The target was an exonuclease domain-containing protein from Amphritea, possibly a single domain of it: MNLICLDLEASGLGPHSYPIEVAWKSTAGQSDSFLINPDSVPGWDFWDEYAEELHNLCVSELREKGVTADVACQRLNEQLQGLDVLSDAWEFDSFWLSRLFEATGETMAFRLIGLPALLSPDELLTYKLICKGQWRQHRAMNDVDHIIEAVLRVHSDRDA

The starting design was a 63-residue minibinder: LTQDEKDELIIDPFKQLVVIVTEMGKTGHPLYKEAHKLQDKLSKIVIRVAVSLNRRRKRRGLQ

Predicted structure:
């Protein structure tokens, strides 16, 4: 099965929140991950301390190591152009991707799909059980690895 | 229901609110400003629910 999976971390869940970390990985072994410097976008200053407990990133690290929002959009479009990209939190990830691409004025060149595009309702229940057995670090690449592992396990049960 | 299941019942509908607010913003819906305020207020509760869920799962994953 060939999958491309994406995950984001964000400054919070509110309407002023923005993405701060992006990772994607394909089952073919291609991947990328990066932080986003919020100073690159005017008005990206919302910071939720409860969200910080989830992702364990701080603003100073984003400023030091993060790419600009323009570079983030360009990298994602170059790498993922024309592809279907899986998210297991489609509602949140689509919102944060729209925040990113709105900030730069670029059009997203790939399509974000959710788990229901690949999994039946029963398979989604199995996926959820597998995820309860995983410990997620809430860092985008580690979470992508766990999503891929869970989807592949559910898919192999289908073929059995 | 386990506490994880109760927390997910709160988080999951909030995701749909985010979708609604996003679409209203894209289309310039006249009620977008009110929906935006609702997302802002509710997100401050939902993030705390998400943190509680994460702490509980982390404790289980460390044992």
């Amino acid at each position: 099965m060939n999958l491309i999976c994406l995950d984001l971390e964000a400054s919070g869940l509110g309407p002023h929140s923005y993405p701060i970390e992006v990772a994607w990985k394909s089952t073919a072994g291609q991947s990328d991950s990066f932080l986003i410097n919020p100073d690159s976008v005017p008005g990206w200053d919302f910071w939720d301390e409860y969200a910080e407990e989830l992702h364990n990133l701080c603003v100073s690290e984003l400023r030091e190591k993060g790419v600009t929002a323009d570079v983030a959009c360009q990298r994602l479009n170059e790498q993922l152009q024309g592809l279907d990209v899986l998210s297991d939190a489609w509602e949140f990830d689509s919102f944060w991707l729209s925040r990113l691409f709105e900030a730069t004025g670029e059009t997203m060149a790939f399509r974000l799909i959710g788990l229901p595009a690949l999994l039946s309702p029963d398979e989604l229940l199995t996926y959820k059980l597998i995820c309860k057995g995983q410990w997620r670090q809430h860092r985008a690449m580690n979470d992508v690895d766990h999503i891929i592992e869970a989807v592949l396990r559910v898919h192999s049960d289908r073929d059995a | 229901l386990t506490q994880d299941e109760k927390d997910e019942l709160i988080i999951d509908p909030f995701k749909q609110l985010v979708v609604i607010v996003t679409e209203m913003g894209k289309t310039g819906h006249p009620l977008y400003k009110e929906a935006h305020k609702l997302q802002d207020k509710l997100s401050k509760i939902v993030i705390r629910v998400a943190v509680s869920l994460n702490r509980r799962r982390k404790r289980r994953g460390l044992q």

The site combined target helices, bearing Y50, A51, E53 and L54 as well as E91, F92 and F95, with loops that included L13 to H16, D48, W135 and H138. The binder's first helix lay mainly against target E91, F92 and F95, while its second ran from target P15, past Y50, to W135. All structures and binding changes described here were computational predictions rather than observations. Substitutions always refer to the binder, and each mutant was made from the current lead and compared with it.

## Mutant 1: K6V/I47N/N54D

The K6V/I47N/N54D variant was predicted to lose much of its affinity, and no reliable bound structure emerged. In the binder's second helix, I47 had rested against target L13, D48, Y50 and A51, and N54 had hydrogen-bonded to target H138; K6 had no persistent contact. A polar asparagine probably suited the largely nonpolar surroundings of position 47 poorly, although the new charge at 54 may also have mattered.

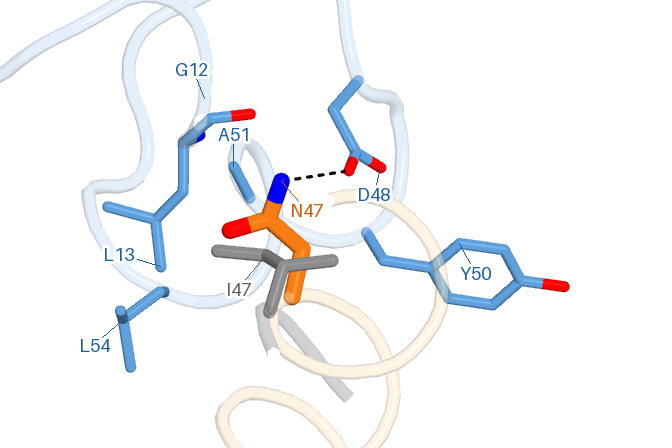
I47N beside target L13, D48, Y50 and A51, with the old side chain in gray, the new one in orange and target residues in blue. Throughout, dashed lines are the polar contacts of just the one model drawn; the text goes by what most predictions agree on, which may be fewer bonds.

## Mutant 2: D40E/I47S/R55Q

D40E/I47S/R55Q greatly weakened predicted binding, leaving the binder's placement uncertain. Serine offered little of the nonpolar bulk of I47, and neutral glutamine could not reproduce the salt bridge from R55 to target E53. Either might explain the loss, as might lengthening D40 beside target P15.

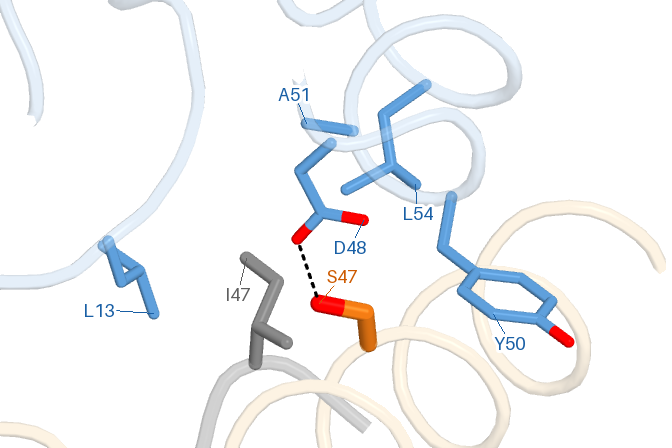
I47S among target L13, D48, Y50, A51 and L54.

## Mutant 3: S43H/R55N

In terms of modelled binding, S43H/R55N made the binder far inferior to the current lead. No trustworthy complex was obtained. The charge that paired with target E53 was again removed, and a histidine ring may have been too bulky where the small S43 had met target L13.

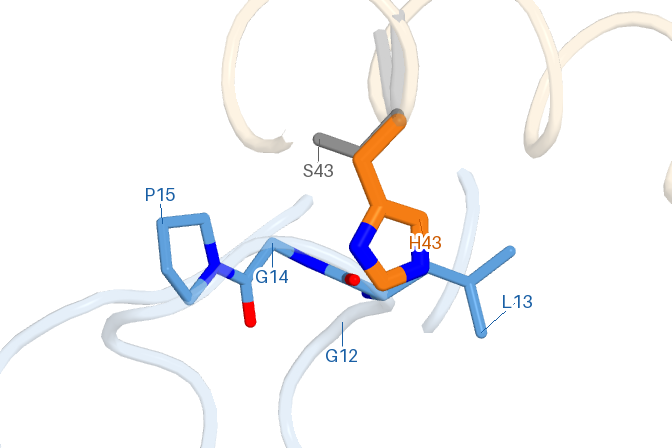
S43H near target G12, L13, G14 and P15, with the mutant superimposed on the earlier design's pose.

## Mutant 4: F14Y/I47Y

Following F14Y/I47Y, the complex was computed to be less stable. Binder Y14, in the first helix, kept its contacts with target L13 and F92 and added a hydrogen bond to the L13 backbone. Y47 extended to target G12 and L54, but binder S43 lost touch with target L13. The larger side chains may have disturbed the fit despite their added contacts.

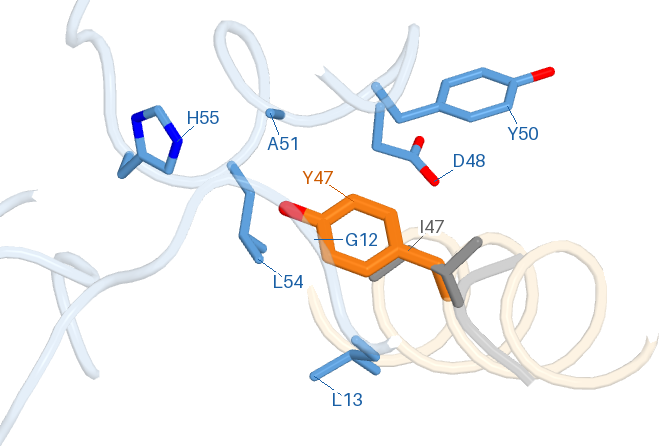
I47Y with target G12, L13, D48, Y50, A51 and L54.

## Mutant 5: H36Y/G61A

The H36Y/G61A variant gained predicted affinity and became the current lead. In the second helix, Y36 retained histidine's contact with target P15 but not that with H16. Near the binder's C-terminus, A61 reached target W135, which glycine had not steadily done, and binder N54 gained a hydrogen bond to the same tryptophan. Alanine favors helices and may have steadied this end, though its share of the gain was not isolated.

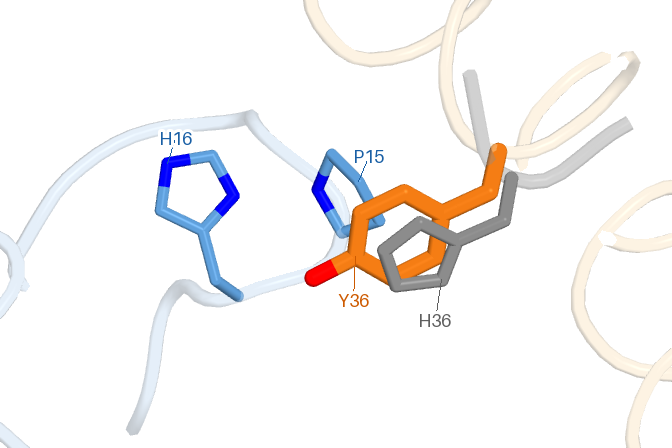
H36Y beside target P15 and H16.

## Mutant 6: E5F/F14L/Q16N

E5F/F14L/Q16N sharply weakened predicted binding, and the complex could not be modelled reliably. All three lay in the first helix, where E5 had formed a salt bridge with target K132, F14 had lain against target L13 and F92, and Q16 had hydrogen-bonded to target E91. The lost charge, lost ring and shortened amide were all plausible causes.

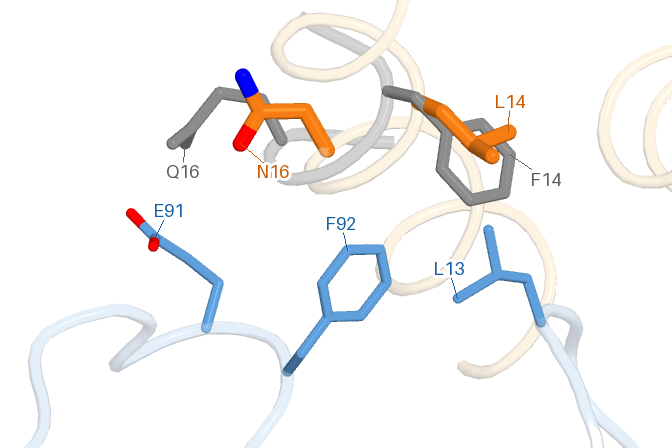
F14L and Q16N with target L13, E91 and F92.

## Mutant 7: E8Y/R55N/K58I

For binding the target, E8Y/R55N/K58I was expected to leave the binder far behind the current lead. Its position on the target was unresolved. Binder E8 had only grazed target K132, so the likelier costs were the R55 salt bridge to target E53 and the long K58 side chain that had lain against target W135.

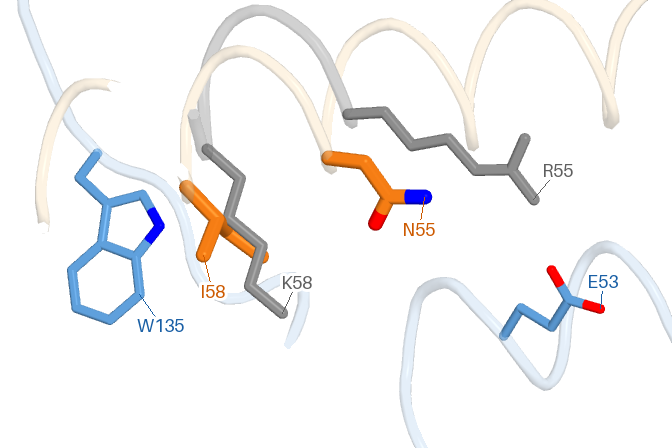
K58I and R55N near target E53 and W135.

## Mutant 8: Q39F/S43G/R57K

With Q39F/S43G/R57K, the modelled complex was more stable, and this mutant became the current lead. Binder F39 gave up glutamine's hydrogen bond to the target L13 backbone but spread across target G14, P15 and F95, a surface chemically suited to an aromatic ring. G43 only brushed target L13, while K57 stayed against target W135. Binder Y36 and K44 gained contact with target H16 and F46, respectively, and I47 lost target D48. The new ring offered the readiest explanation, but was not tested alone.

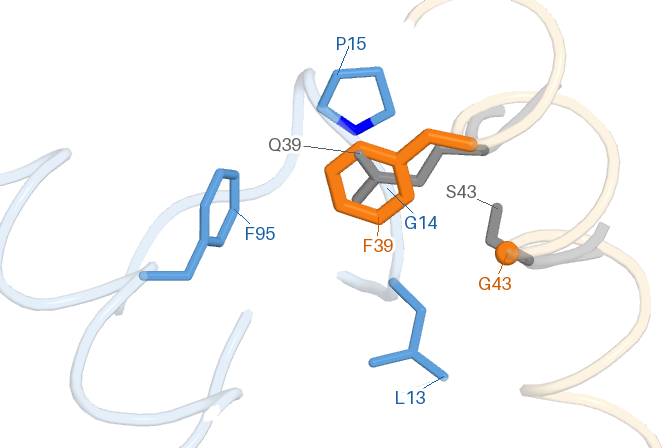
Q39F and S43G with target L13, G14, P15 and F95.

## Mutant 9: F39W/K57R

The F39W/K57R variant kept about the same predicted affinity and was not carried forward. Binder W39 covered target G14, P15 and F95 and added a hydrogen bond to the L13 backbone, while R57 still met target W135. Both positions appeared to tolerate these conservative exchanges, with no net benefit from the extra bond.

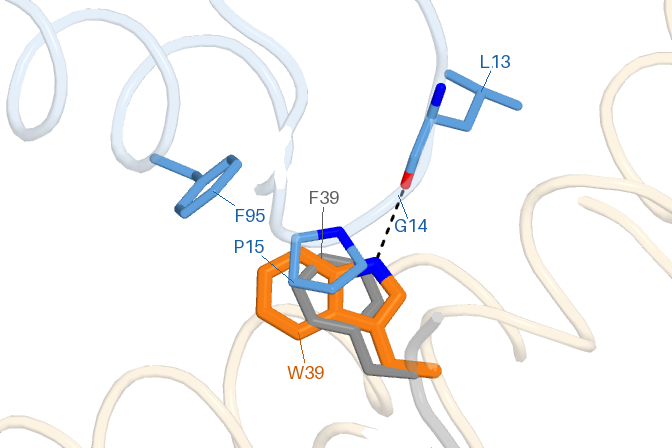
F39W against target L13, G14, P15 and F95.

## Mutant 10: I47N/R48T

I47N/R48T severely weakened computed binding, and no dependable binding mode remained. Both binder residues had lain against target Y50, with I47 also meeting L13 and A51. Shorter or more polar replacements presumably covered that tyrosine and its nonpolar neighbors poorly.

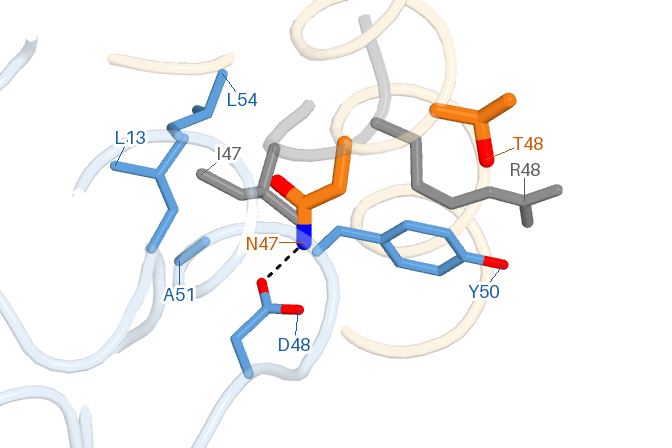
I47N and R48T near target L13, D48, Y50 and A51.

## Mutant 11: E5N/Q16P/K57Y

In predicted binding, E5N/Q16P/K57Y made the binder far inferior to the current lead. N5 exchanged the salt bridge to target K132 for a hydrogen bond, although binder E8 took up the ionic pairing. P16 lost the hydrogen bond to target E91, and proline may also have distorted the first helix. Y57 turned from target W135 to K132, while binder A61 and K44 lost target W135 and F46, respectively.

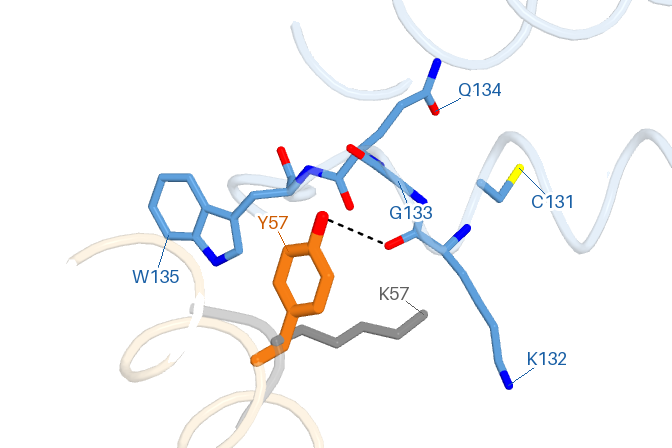
K57Y beside target K132, Q134 and W135.

## Mutant 12: K37R/N54H/K57R

Following K37R/N54H/K57R, the complex was computed to be about equally stable, and the current lead was retained. Binder H54 lay against target L54, W135 and H138, without asparagine's hydrogen bond to W135. R57 made only marginal contact with that tryptophan, and position 37 remained off the interface. Small gains and losses may have cancelled.

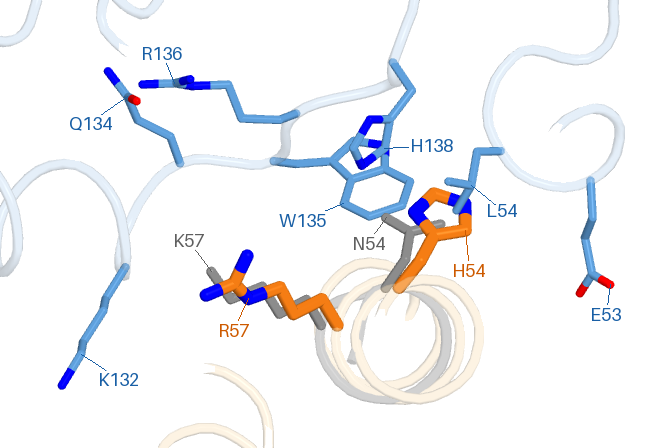
N54H and K57R with target L54, W135 and H138.

## Mutant 13: D40V/R55F/K57F

The D40V/R55F/K57F variant suffered a large predicted loss of affinity and could not be placed with confidence. Three charged binder residues, which had met target P15, E53 and W135 respectively, became hydrophobic. Phenylalanine could not pair with the E53 carboxylate, consistent with the earlier losses involving position 55.

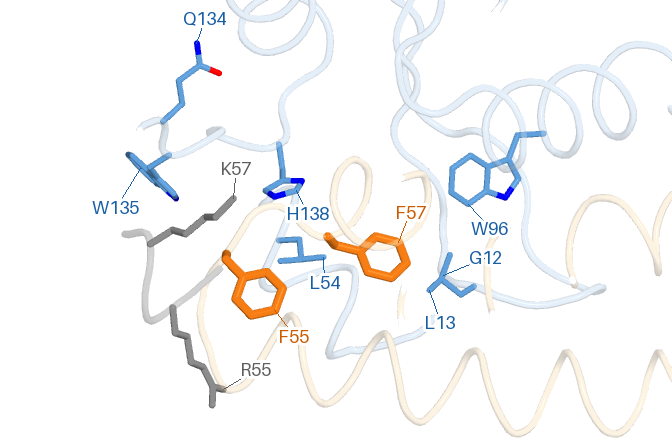
K57F and R55F near target L54, W135 and H138, with the mutant superimposed on the earlier design's pose.

## Mutant 14: K15I/F39S/D40R

K15I/F39S/D40R weakened predicted binding. Binder S39 retained only a glancing contact with target P15, and R40 left P15 to graze target F46. I15 added target F95 to its contacts with E91 and F92, but the first helix appeared to shift: binder V18 and V21 reached target P15, while binder F14 and V18 lost target F92 and V19 lost target E91. Removing the ring at 39 may have permitted this rearrangement.

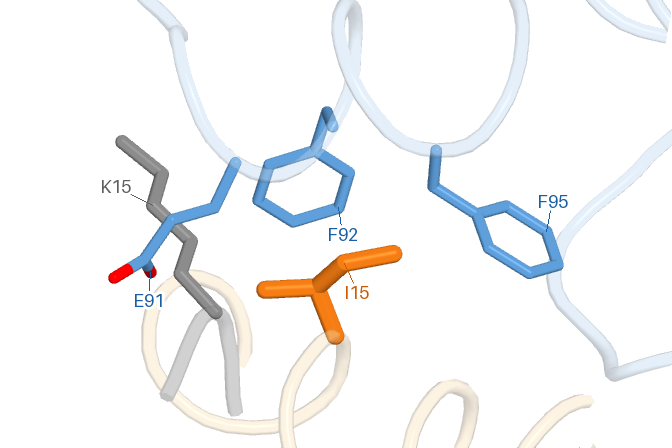
K15I with target E91, F92 and F95.

## Mutant 15: F39Y/I47N

As a modelled partner for the target, F39Y/I47N was far inferior to the current lead, with no credible bound arrangement. Tyrosine preserved a ring at the position facing target P15 and F95, whereas I47N had already accompanied large losses. The asparagine was therefore the stronger suspect, although the tyrosine hydroxyl could not be cleared.

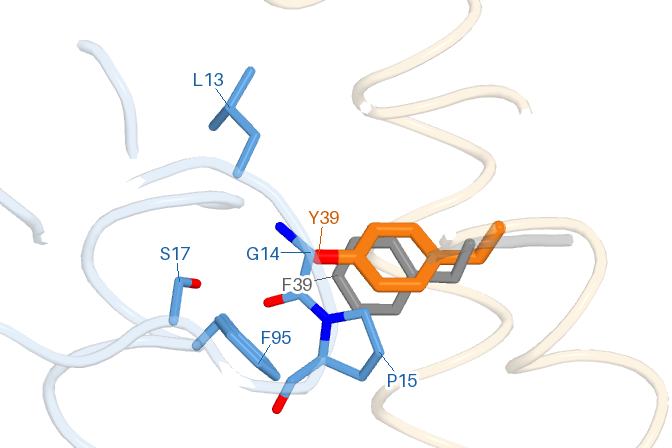
F39Y near target L13, G14, P15 and F95, with the mutant superimposed on the earlier design's pose.

## Mutant 16: P13A/N54H/L62R

After P13A/N54H/L62R, the predicted complex was more stable, and this mutant became the current lead. Binder H54 again met target L54, W135 and H138, while positions 13 and 62 had no persistent contacts before or after. Binder I11 gained target F92 and I47 regained target D48, although Y36 lay less closely against target H16. Because N54H had also appeared in a neutral mutant, it could not simply be credited; removing a proline from the first helix may have helped indirectly.

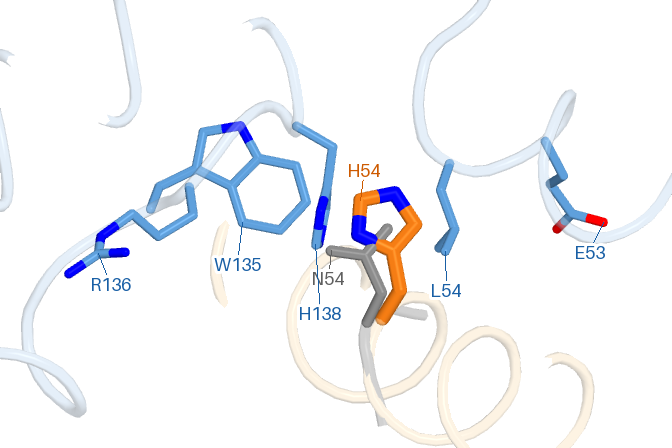
N54H among target L54, W135 and H138.

## Mutant 17: Y36H/F39N/D40Q

The Y36H/F39N/D40Q variant lost considerable predicted affinity. Binder N39 kept target P15 but lost G14 and F95, and H36 lacked the hydrogen bond to target H16 that Y36 made in the current lead. Q40 gained a hydrogen bond to the H16 backbone, yet binder I11 and F14 lost target F92 and L13, respectively. New polar contacts apparently did not compensate for reduced nonpolar packing.

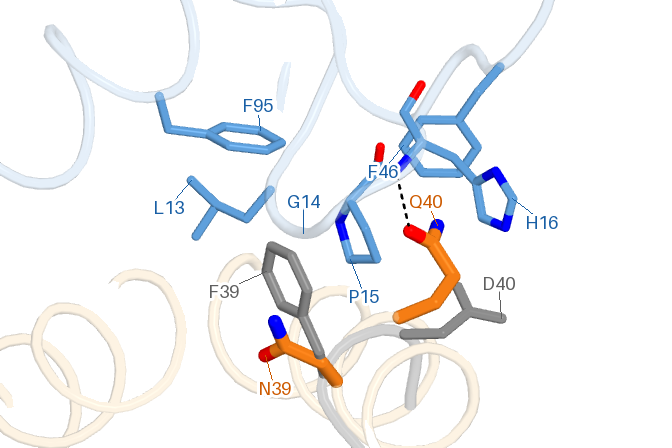
D40Q and F39N with target G14, P15, H16 and F95.

## Mutant 18: K15G/Y36H/F39W

K15G/Y36H/F39W left predicted binding about as it was, and was not adopted. Binder G15 scarcely reached target E91 and F92, and H36 again met only target P15. W39 preserved the contacts with target G14, P15 and F95 and hydrogen-bonded to the L13 backbone. Binder E5 lay closer against target K132, while K44 lost target F46. The tolerance of Y36H here suggested that the preceding loss arose mainly at position 39 or 40.

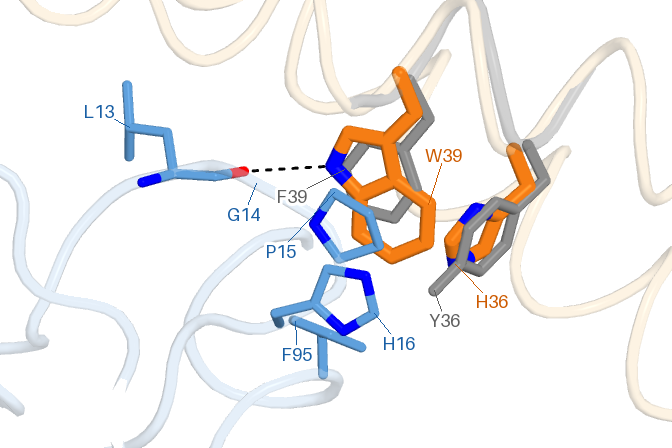
F39W and Y36H with target L13, G14, P15, H16 and F95.

## The resulting design and its interface

The best design overall was mutant 16, which carried P13A/H36Y/Q39F/S43G/N54H/R57K/G61A/L62R relative to the start: LTQDEKDELIIDAFKQLVVIVTEMGKTGHPLYKEAYKLFDKLGKIVIRVAVSLHRRKKRRARQ

Its predicted binding was far better than that of the starting design, and its interface was modelled with confidence.

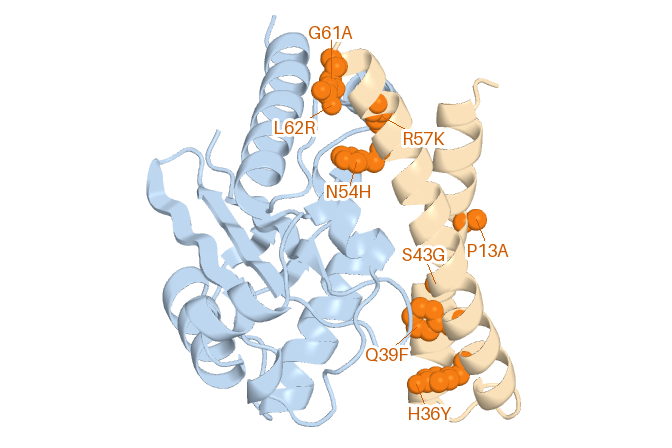
The final complex, with the target in pale blue, the binder in pale orange and side chains that differ from the start as orange spheres.

Since substitutions always came in groups, the preferences of individual positions were inferred. Along the binder's second helix, the predictions favored an aromatic ring at 39, phenylalanine or tryptophan, over target G14, P15 and F95; isoleucine at 47 against target L13, Y50 and A51; and arginine at 55 opposite target E53. They also favored a small residue at 43, aspartate at 40, and contact with target W135 from H54 or N54, a basic residue at 57, K58 and A61. In the first helix, they favored keeping F14 against target L13 and F92, Q16 bonded to target E91, and E5 paired with target K132. Binder positions 15 and 36 appeared more permissive.

The predictions argued against polar or oversized residues at 47, loss of the positive charge at 55, small polar residues at 39, and proline within the first helix. They favored a close nonpolar fit with the existing salt bridges intact over additional hydrogen bonds gained at its expense.